User: What chemical problem does this site pose? The target is a permease prefix domain 1-containing protein from Bacillaceae, and the binder is a nanobody.

Target: MNHLRKHVDELFKEIPDSGKKATIMQEVMQNLEEKVLDLMEQGKAEDDAINKAIVEFGDIEDLKKSLM

Starting nanobody: QVQLQESGGGLVQAGGSLRLSCAASGRTVSDFIMGWFRQAPGKEREFVAAIFDIGDRGKYVDSVKGRFTISRDNSKNTVYLEMNSLKPEDTAVYYCGALESSSGSYLDPEDYDYWGQGTQVTVSS

Co-folded model of the target and the binder:
Amino acid sequence: MNHLRKHVDELFKEIPDSGKKATIMQEVMQNLEEKVLDLMEQGKAEDDAINKAIVEFGDIEDLKKSLM
Amino acid sequence: QVQLQESGGGLVQAGGSLRLSCAASGRTVSDFIMGWFRQAPGKEREFVAAIFDIGDRGKYVDSVKGRFTISRDNSKNTVYLEMNSLKPEDTAVYYCGALESSSGSYLDPEDYDYWGQGTQVTVSS
Repeated sequence: MNHLRKHVDELFKEIPDSGKKATIMQEVMQNLEEKVLDLMEQGKAEDDAINKAIVEFGDIEDLKKSLM
Repeated sequence: QVQLQESGGGLVQAGGSLRLSCAASGRTVSDFIMGWFRQAPGKEREFVAAIFDIGDRGKYVDSVKGRFTISRDNSKNTVYLEMNSLKPEDTAVYYCGALESSSGSYLDPEDYDYWGQGTQVTVSS
């Protein structure tokens, strides 16, 4: 069970499934993973690190709009 | 539920090496942050190393950096602690722990959900 995947799944849950959605979610996962690991190394709990990484990603809402 | 069993401890001369194993059953080690802790007599359990459930990155207490390596082998459902350049102050019972909660700190033994029974490491001078 991957907590980061669960957060990203929740973030995109209202968007209908498609190949484009799956591709964008994979790219979001890849970009977030390194940031989450860096924050966890600093001592943050995994949930806190994930939430901070999502906020700092910067363009997730734009990516979601491109799927709508 | 996961059960953890440590092995590989023993008596070694200073400067020597040991590899500890933590075999898991019931669930896969990749579902958890896996940590190694150690406890010397009369002391509290202290953090040694952890491997995160995201990626394969390990984190270490400063006193073991460059000497210890944590790794995970998912095919054997086992986490390892390779210990090199051992010192008498490394003498302790070593415990493997599994942290499932995403709100817990990998540094805090009280946040770990499952523990093995421990394996003794004794480093003679």

Expert: The largely helical site mixes exposed hydrophobic side chains with many acidic ones, so a binder must cover the former without stranding the latter away from water or a partner. All structures and outcomes here come from computed predictions, not measurements. Nanobody numbering is sequential along the chain.

User: Binder Phe52, in CDR2, rests against target Leu37, Met40 and Glu41. What is expected of Phe52Leu relative to the starting design?

Expert: Binding is predicted to be impaired. No reliable pose emerges; leucine may cover this patch less fully than a flat ring.

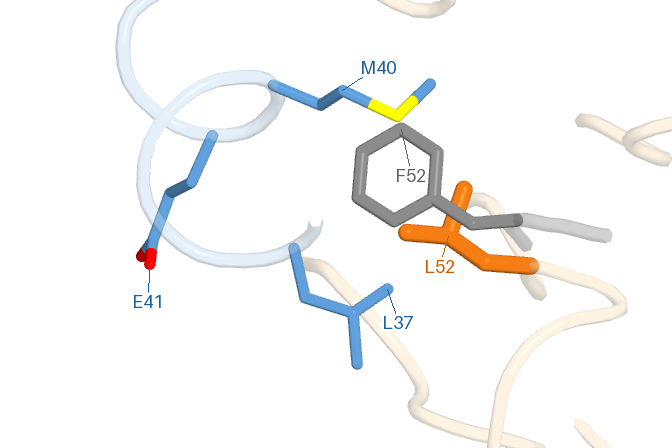
Phe52Leu beside target Leu37, Met40 and Glu41, with the old side chain gray, the new orange and target residues blue. The close-ups each come from a single predicted structure, whose polar contacts are dashed; the discussion ignores those that don't recur across predictions.

User: In CDR3, Ser102 contacts target His3 and Asp47, hydrogen-bonds to Asp47, and pairs backbones with Glu46 and Asp47. Ser103 grazes Ala45 and Asp47. True or false: Ser102Tyr with Ser103Ile binds less well.

Expert: True, by prediction. The binding arrangement becomes uncertain. Either bulkier residue might disturb the backbone pairing.

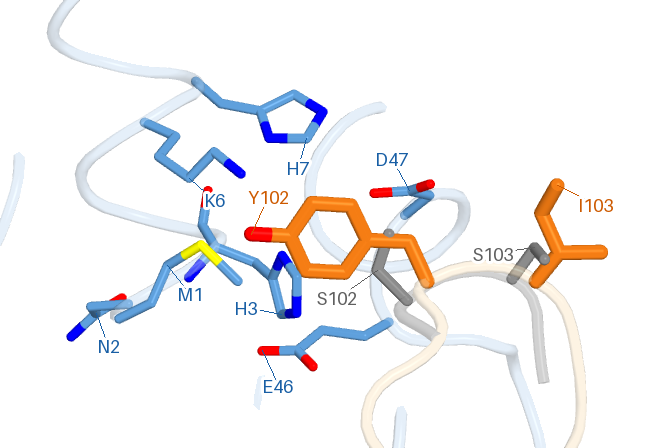
Ser102Tyr and Ser103Ile overlaid on the earlier pose, near target His3, Glu46 and Asp47.

User: Binder Arg57 forms salt bridges with target Glu34, Asp38 and Glu41. Might Arg57Asn bind more poorly, combined with Ser102Lys at the backbone pairing?

Expert: Yes, poorer binding is expected, with no dependable pose. Short, neutral asparagine cannot make salt bridges, though the lysine could also contribute.

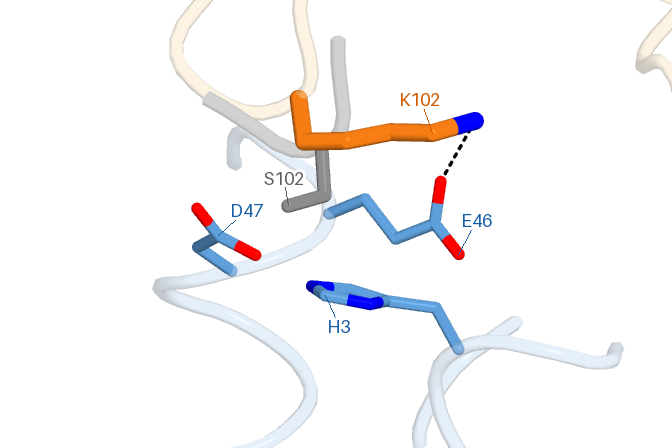
Ser102Lys near target His3, Glu46 and Asp47.

User: Binder Gly55 hydrogen-bonds through its backbone to target Glu33. Would Gly55Asn, with Ser102Asn beside target Asp47, bind weaker or stronger?

Expert: Weaker, the prediction suggests. Without a trustworthy pose, I can only infer that one position or both may lack room.

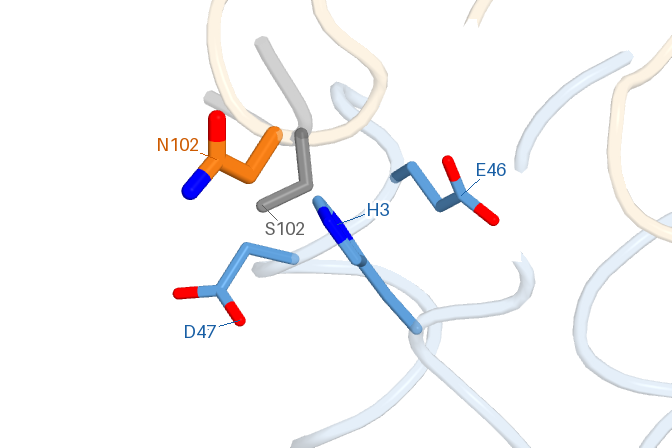
Ser102Asn near target His3, Glu46 and Asp47.

User: What is expected when Phe52Leu, over target Met40, accompanies Ser103Gly at the fringe near Ala45?

Expert: Binding is again predicted to suffer, and placement is uncertain. Glycine apparently fails to compensate for losing the ring.

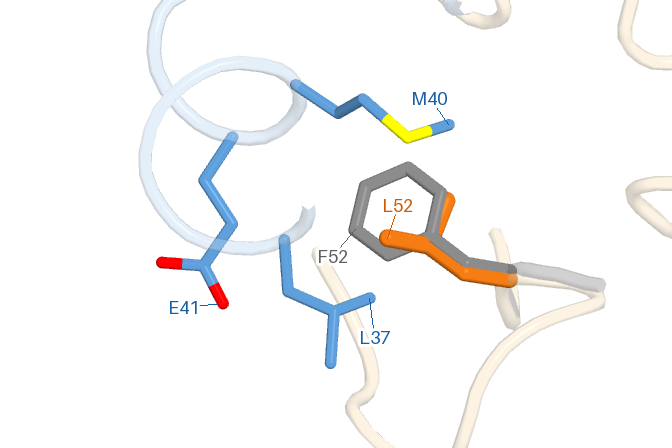
Phe52Leu overlaid on the earlier pose, by target Leu37, Met40 and Glu41.

User: Binder Asp53 sits near the like-charged target Glu46, and Gly55 bonds to Glu33. True or false: Asp53Ile with Gly55Val binds less well.

Expert: True in the model, which finds no convincing pose. Two branched side chains may distort CDR2, outweighing any relief from repulsion.

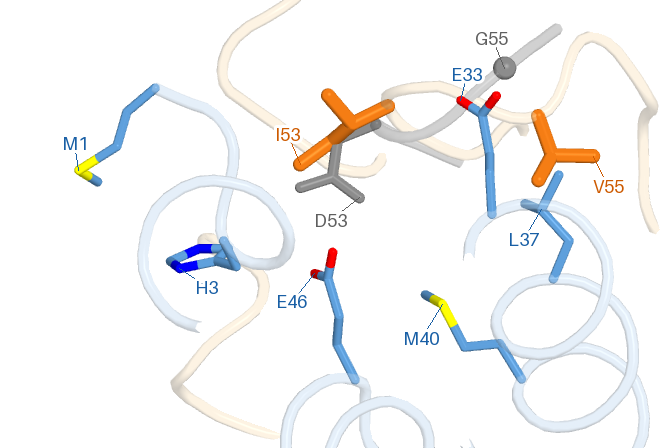
Asp53Ile and Gly55Val overlaid on the earlier pose, near target Glu33, Leu37 and Glu46.

User: Might Phe52Tyr, against target Leu37, Met40 and Glu41, bind more poorly together with Ser103Ile, near Asp47?

Expert: Yes, that is the prediction, with the pose unresolved. The added hydroxyl may fit badly, but the isoleucine could equally be responsible.

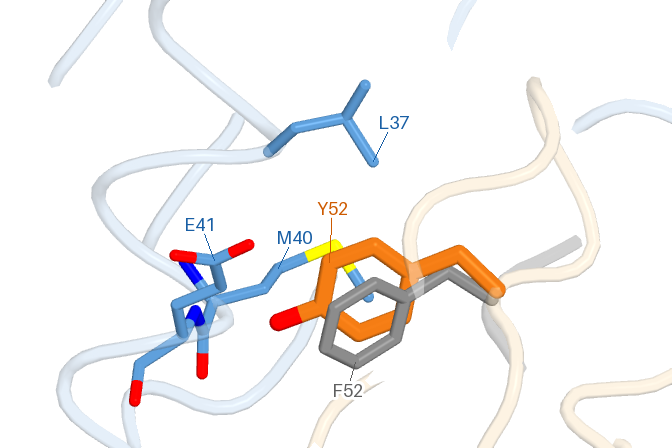
Phe52Tyr overlaid on the earlier pose, by target Leu37, Met40 and Glu41.

User: Binder Ile54 nestles against target Leu4, Glu33, Leu37 and Glu46. Would Ile54Leu bind weaker or stronger?

Expert: Much stronger, as predicted, so it becomes the running best. Leu54 contacts target Glu33, Val36 and Leu37. Binder Tyr106 also gains packing against target Met40 and Gly43, plus a hydrogen bond to Met40's backbone. Branching farther from the backbone probably lets leucine fit the helix better, reseating the nanobody.

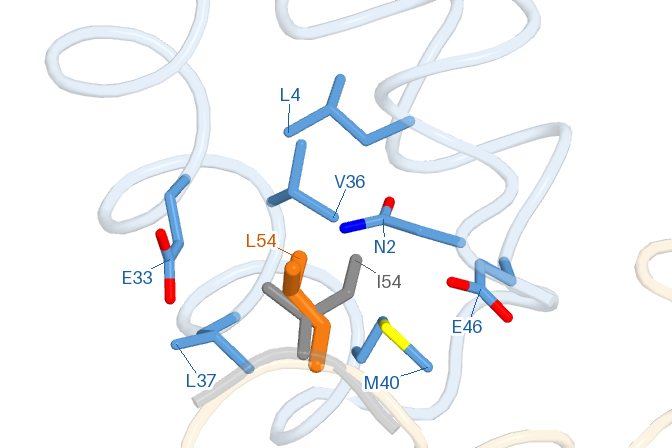
Ile54Leu among target residues including Glu33, Val36 and Leu37.

User: Binder Lys59 only brushes target Glu41, and Gly104 brushes Ala45. What is expected of Lys59Arg with Gly104Ser?

Expert: Predicted binding improves, and both join Leu54 in the running best. Arg59 hydrogen-bonds to the backbones of target Glu41 and Gln42 and lies against Gly43, while Ser104 stays peripheral. Binder Ser102 shifts its packing from target Asp47 to Glu46, and binder Glu100 loses a hydrogen bond to target His3. Arginine's multiple donors plausibly suit carbonyls at the helix end, although neither mutation is isolated.

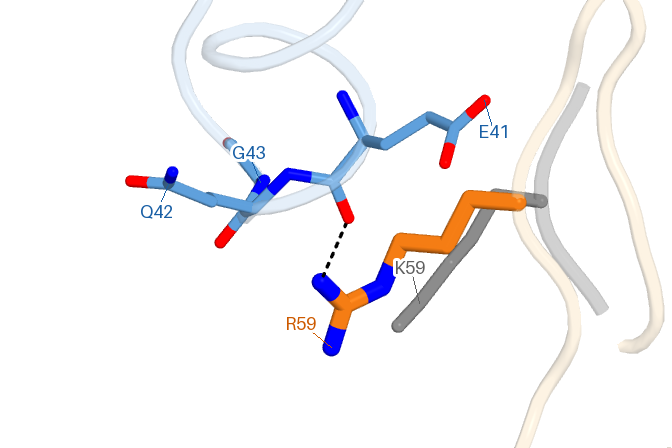
Lys59Arg beside target Glu41, Gln42 and Gly43.

User: Binder Tyr106 covers target Met40 and Gly43 and bonds to Met40's backbone. True or false: Tyr106Val binds less well than the running best.

Expert: True, according to the prediction. Valine keeps no persistent contact, and Arg59 loses its bond to target Glu41's backbone. Valine probably lacks the reach, and it has no hydroxyl.

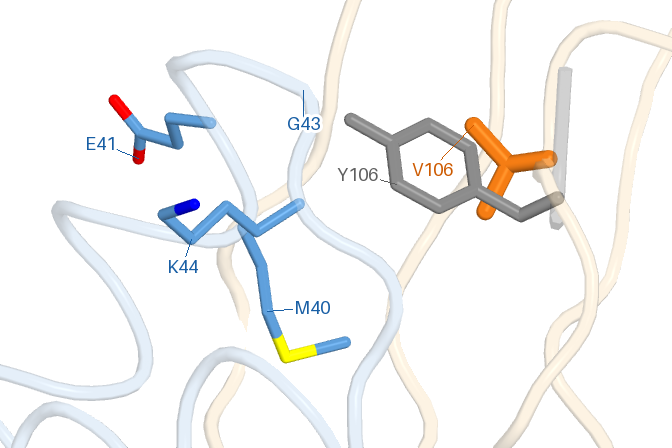
Tyr106Val near target Met40, Glu41, Gly43 and Lys44.

User: Binder Ile33, in CDR1, now lightly touches target Met40 and Glu46, while Leu107 skims Gly43. Might Ile33Leu with Leu107Met bind more poorly?

Expert: Yes, far poorer binding is expected, without a credible pose. Such light contacts don't explain it; either residue may support the loops.

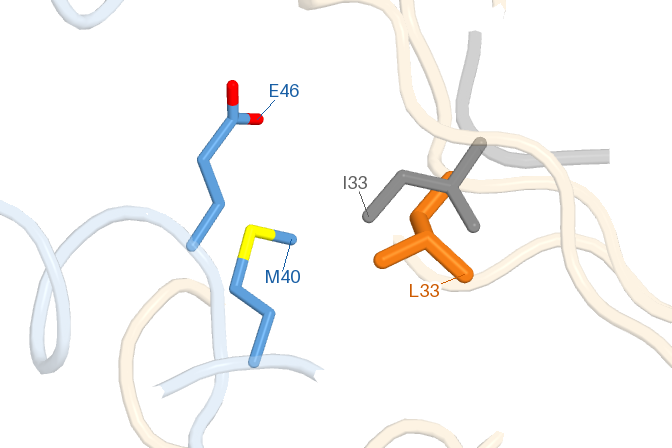
Ile33Leu near target Met40 and Glu46.

User: Arg57 bridges its three target acids and leans on Leu37, while Gly58 grazes Glu41. Would Arg57Asn with Gly58Met bind weaker or stronger?

Expert: Far weaker, by prediction, with no settled pose. The lost charge is a likely cause, and methionine might also strain the loop.

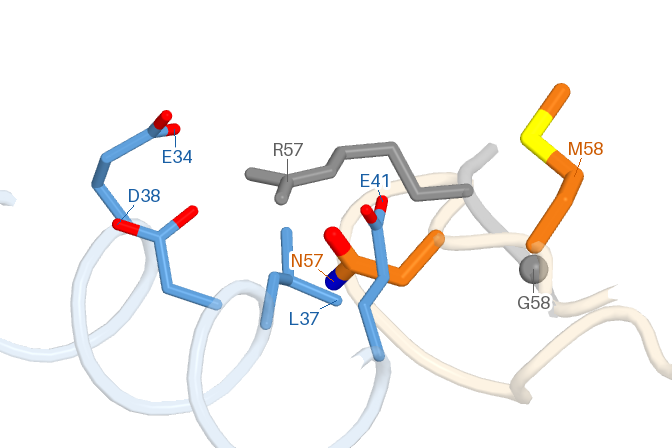
Arg57Asn and Gly58Met overlaid on the earlier pose, near target Glu34, Leu37, Asp38 and Glu41.

User: Binder Asp108 makes no lasting target contact. What is expected of Asp108Val?

Expert: Predicted binding is greatly impaired. Valine also stays clear of the target, but Arg59 loses its contacts with target Glu41, Gln42 and Gly43. Binder Ser105 gains a bond to Gly43's backbone, and Tyr106 gains packing and a bond with Glu41, evidently without compensating. Asp108 may help position Arg59 from within the nanobody.

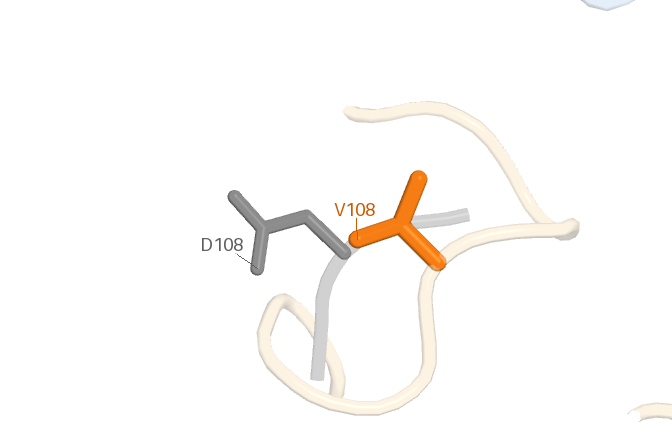
Asp108Val, with no target residue close enough to draw.

User: True or false: Arg57Asn alone, facing target Glu34, Asp38 and Glu41, binds less well.

Expert: True, and the predicted loss is large, with no reliable pose. This mutation is enough by itself, suggesting that the acidic cluster needs a long, positive partner.

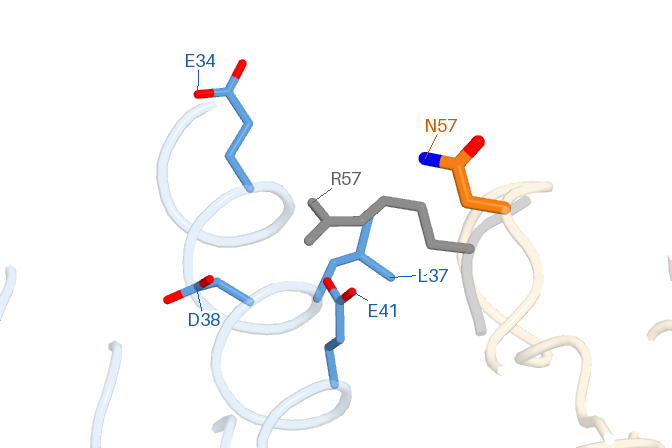
Arg57Asn facing target Glu34, Leu37, Asp38 and Glu41.

User: Arg59 bonds to the target's helix end, and Ser102 pairs with Glu46 and Asp47. Might Arg59Gly with Ser102Arg bind more poorly?

Expert: Yes, poorer binding is expected. Gly59 loses hold of the target. Arg102 preserves the backbone pairing and forms a salt bridge with target Glu46, but lacks serine's additional bond to Asp47. So a large residue can fit here, though the new bridge apparently cannot offset the losses.

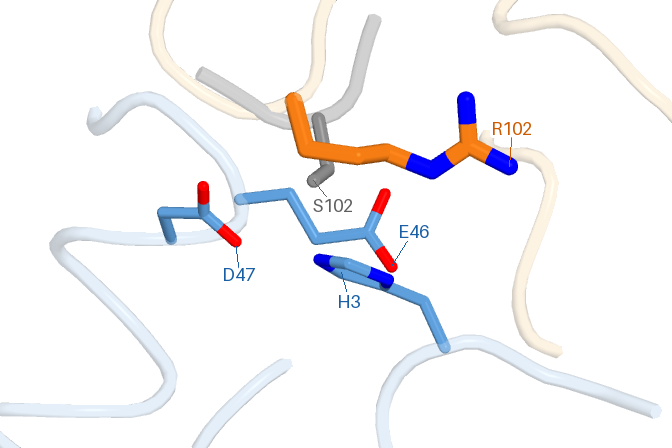
Ser102Arg beside target His3, Glu46 and Asp47.

User: Leu54 contacts target Glu33, Val36 and Leu37, and Ser104 skims Ala45. Would reverting both, Leu54Ile with Ser104Gly, bind weaker or stronger?

Expert: Weaker, the model indicates. Ile54 keeps Glu33 and Leu37 but misses Val36, while Gly104 remains marginal. That fits leucine's earlier advantage, though position 104 may contribute.

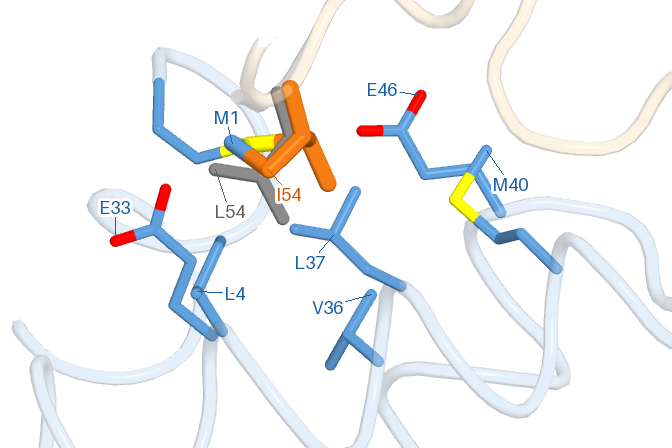
Leu54Ile among target residues including Glu33, Val36 and Leu37.

User: What is expected of Ile33Phe, where the binder lightly meets target Met40 and Glu46?

Expert: Binding is predicted to be much worse, and no clear pose forms. With leucine also faring badly in its paired design, this position may need isoleucine's particular shape.

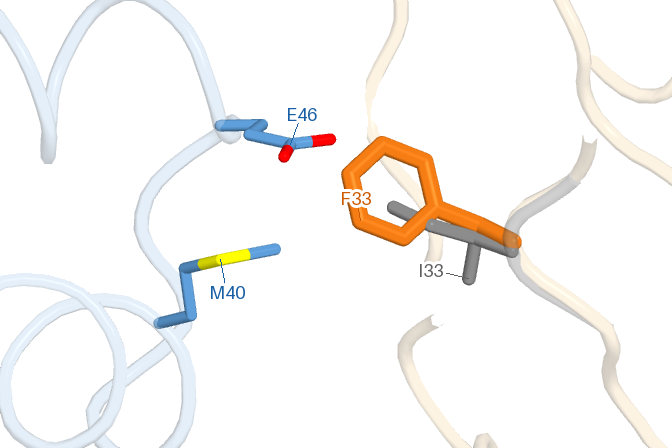
Ile33Phe overlaid on the earlier pose, near target Met40 and Glu46.

User: Binder Ser103 just reaches target Ala45 and Asp47. True or false: Ser103Ala binds less well.

Expert: False; predicted binding is about the same. Alanine keeps those faint contacts, so the hydroxyl seems dispensable. The running best retains serine.

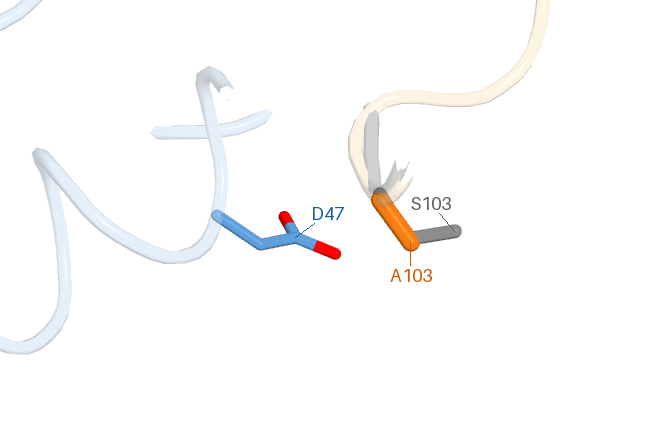
Ser103Ala near target Asp47.

User: Which design is best overall?

Expert: The one carrying Ile54Leu, Lys59Arg and Gly104Ser. It is predicted to bind far better than the start, with moderate confidence in its interface.

Final nanobody: QVQLQESGGGLVQAGGSLRLSCAASGRTVSDFIMGWFRQAPGKEREFVAAIFDLGDRGRYVDSVKGRFTISRDNSKNTVYLEMNSLKPEDTAVYYCGALESSSSSYLDPEDYDYWGQGTQVTVSS

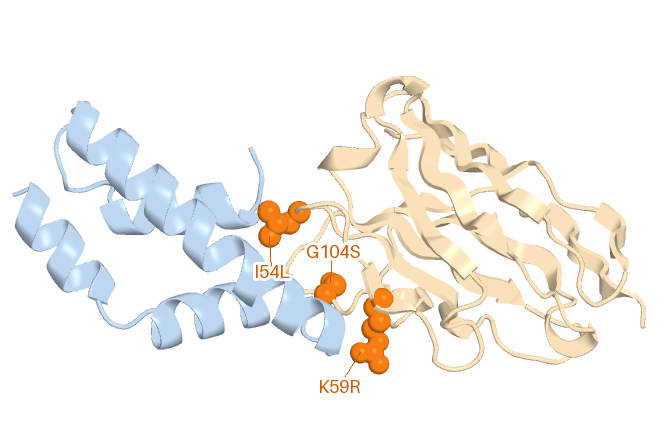
The final complex, with the target pale blue, the binder pale orange and the changed side chains as orange spheres.

User: What does this target want from a binder?

Expert: The predictions favor hydrophobic packing surrounded by well-placed polar partners. Binder Leu54 fits target Val36 and Leu37, while the rings of Phe52 and Tyr106 cover Met40. Arg57 supplies positive charge to target Glu34, Asp38 and Glu41, and Arg59 donates hydrogen bonds at the helix end. Ser102 pairs with target Glu46 and Asp47, although its replacements appear only alongside other mutations.

The predictions argue against smaller side chains at binder positions 52 and 106, losing the long cation at 57, or putting a ring at 33. They also favor keeping Asp108, which seems to matter without touching the target.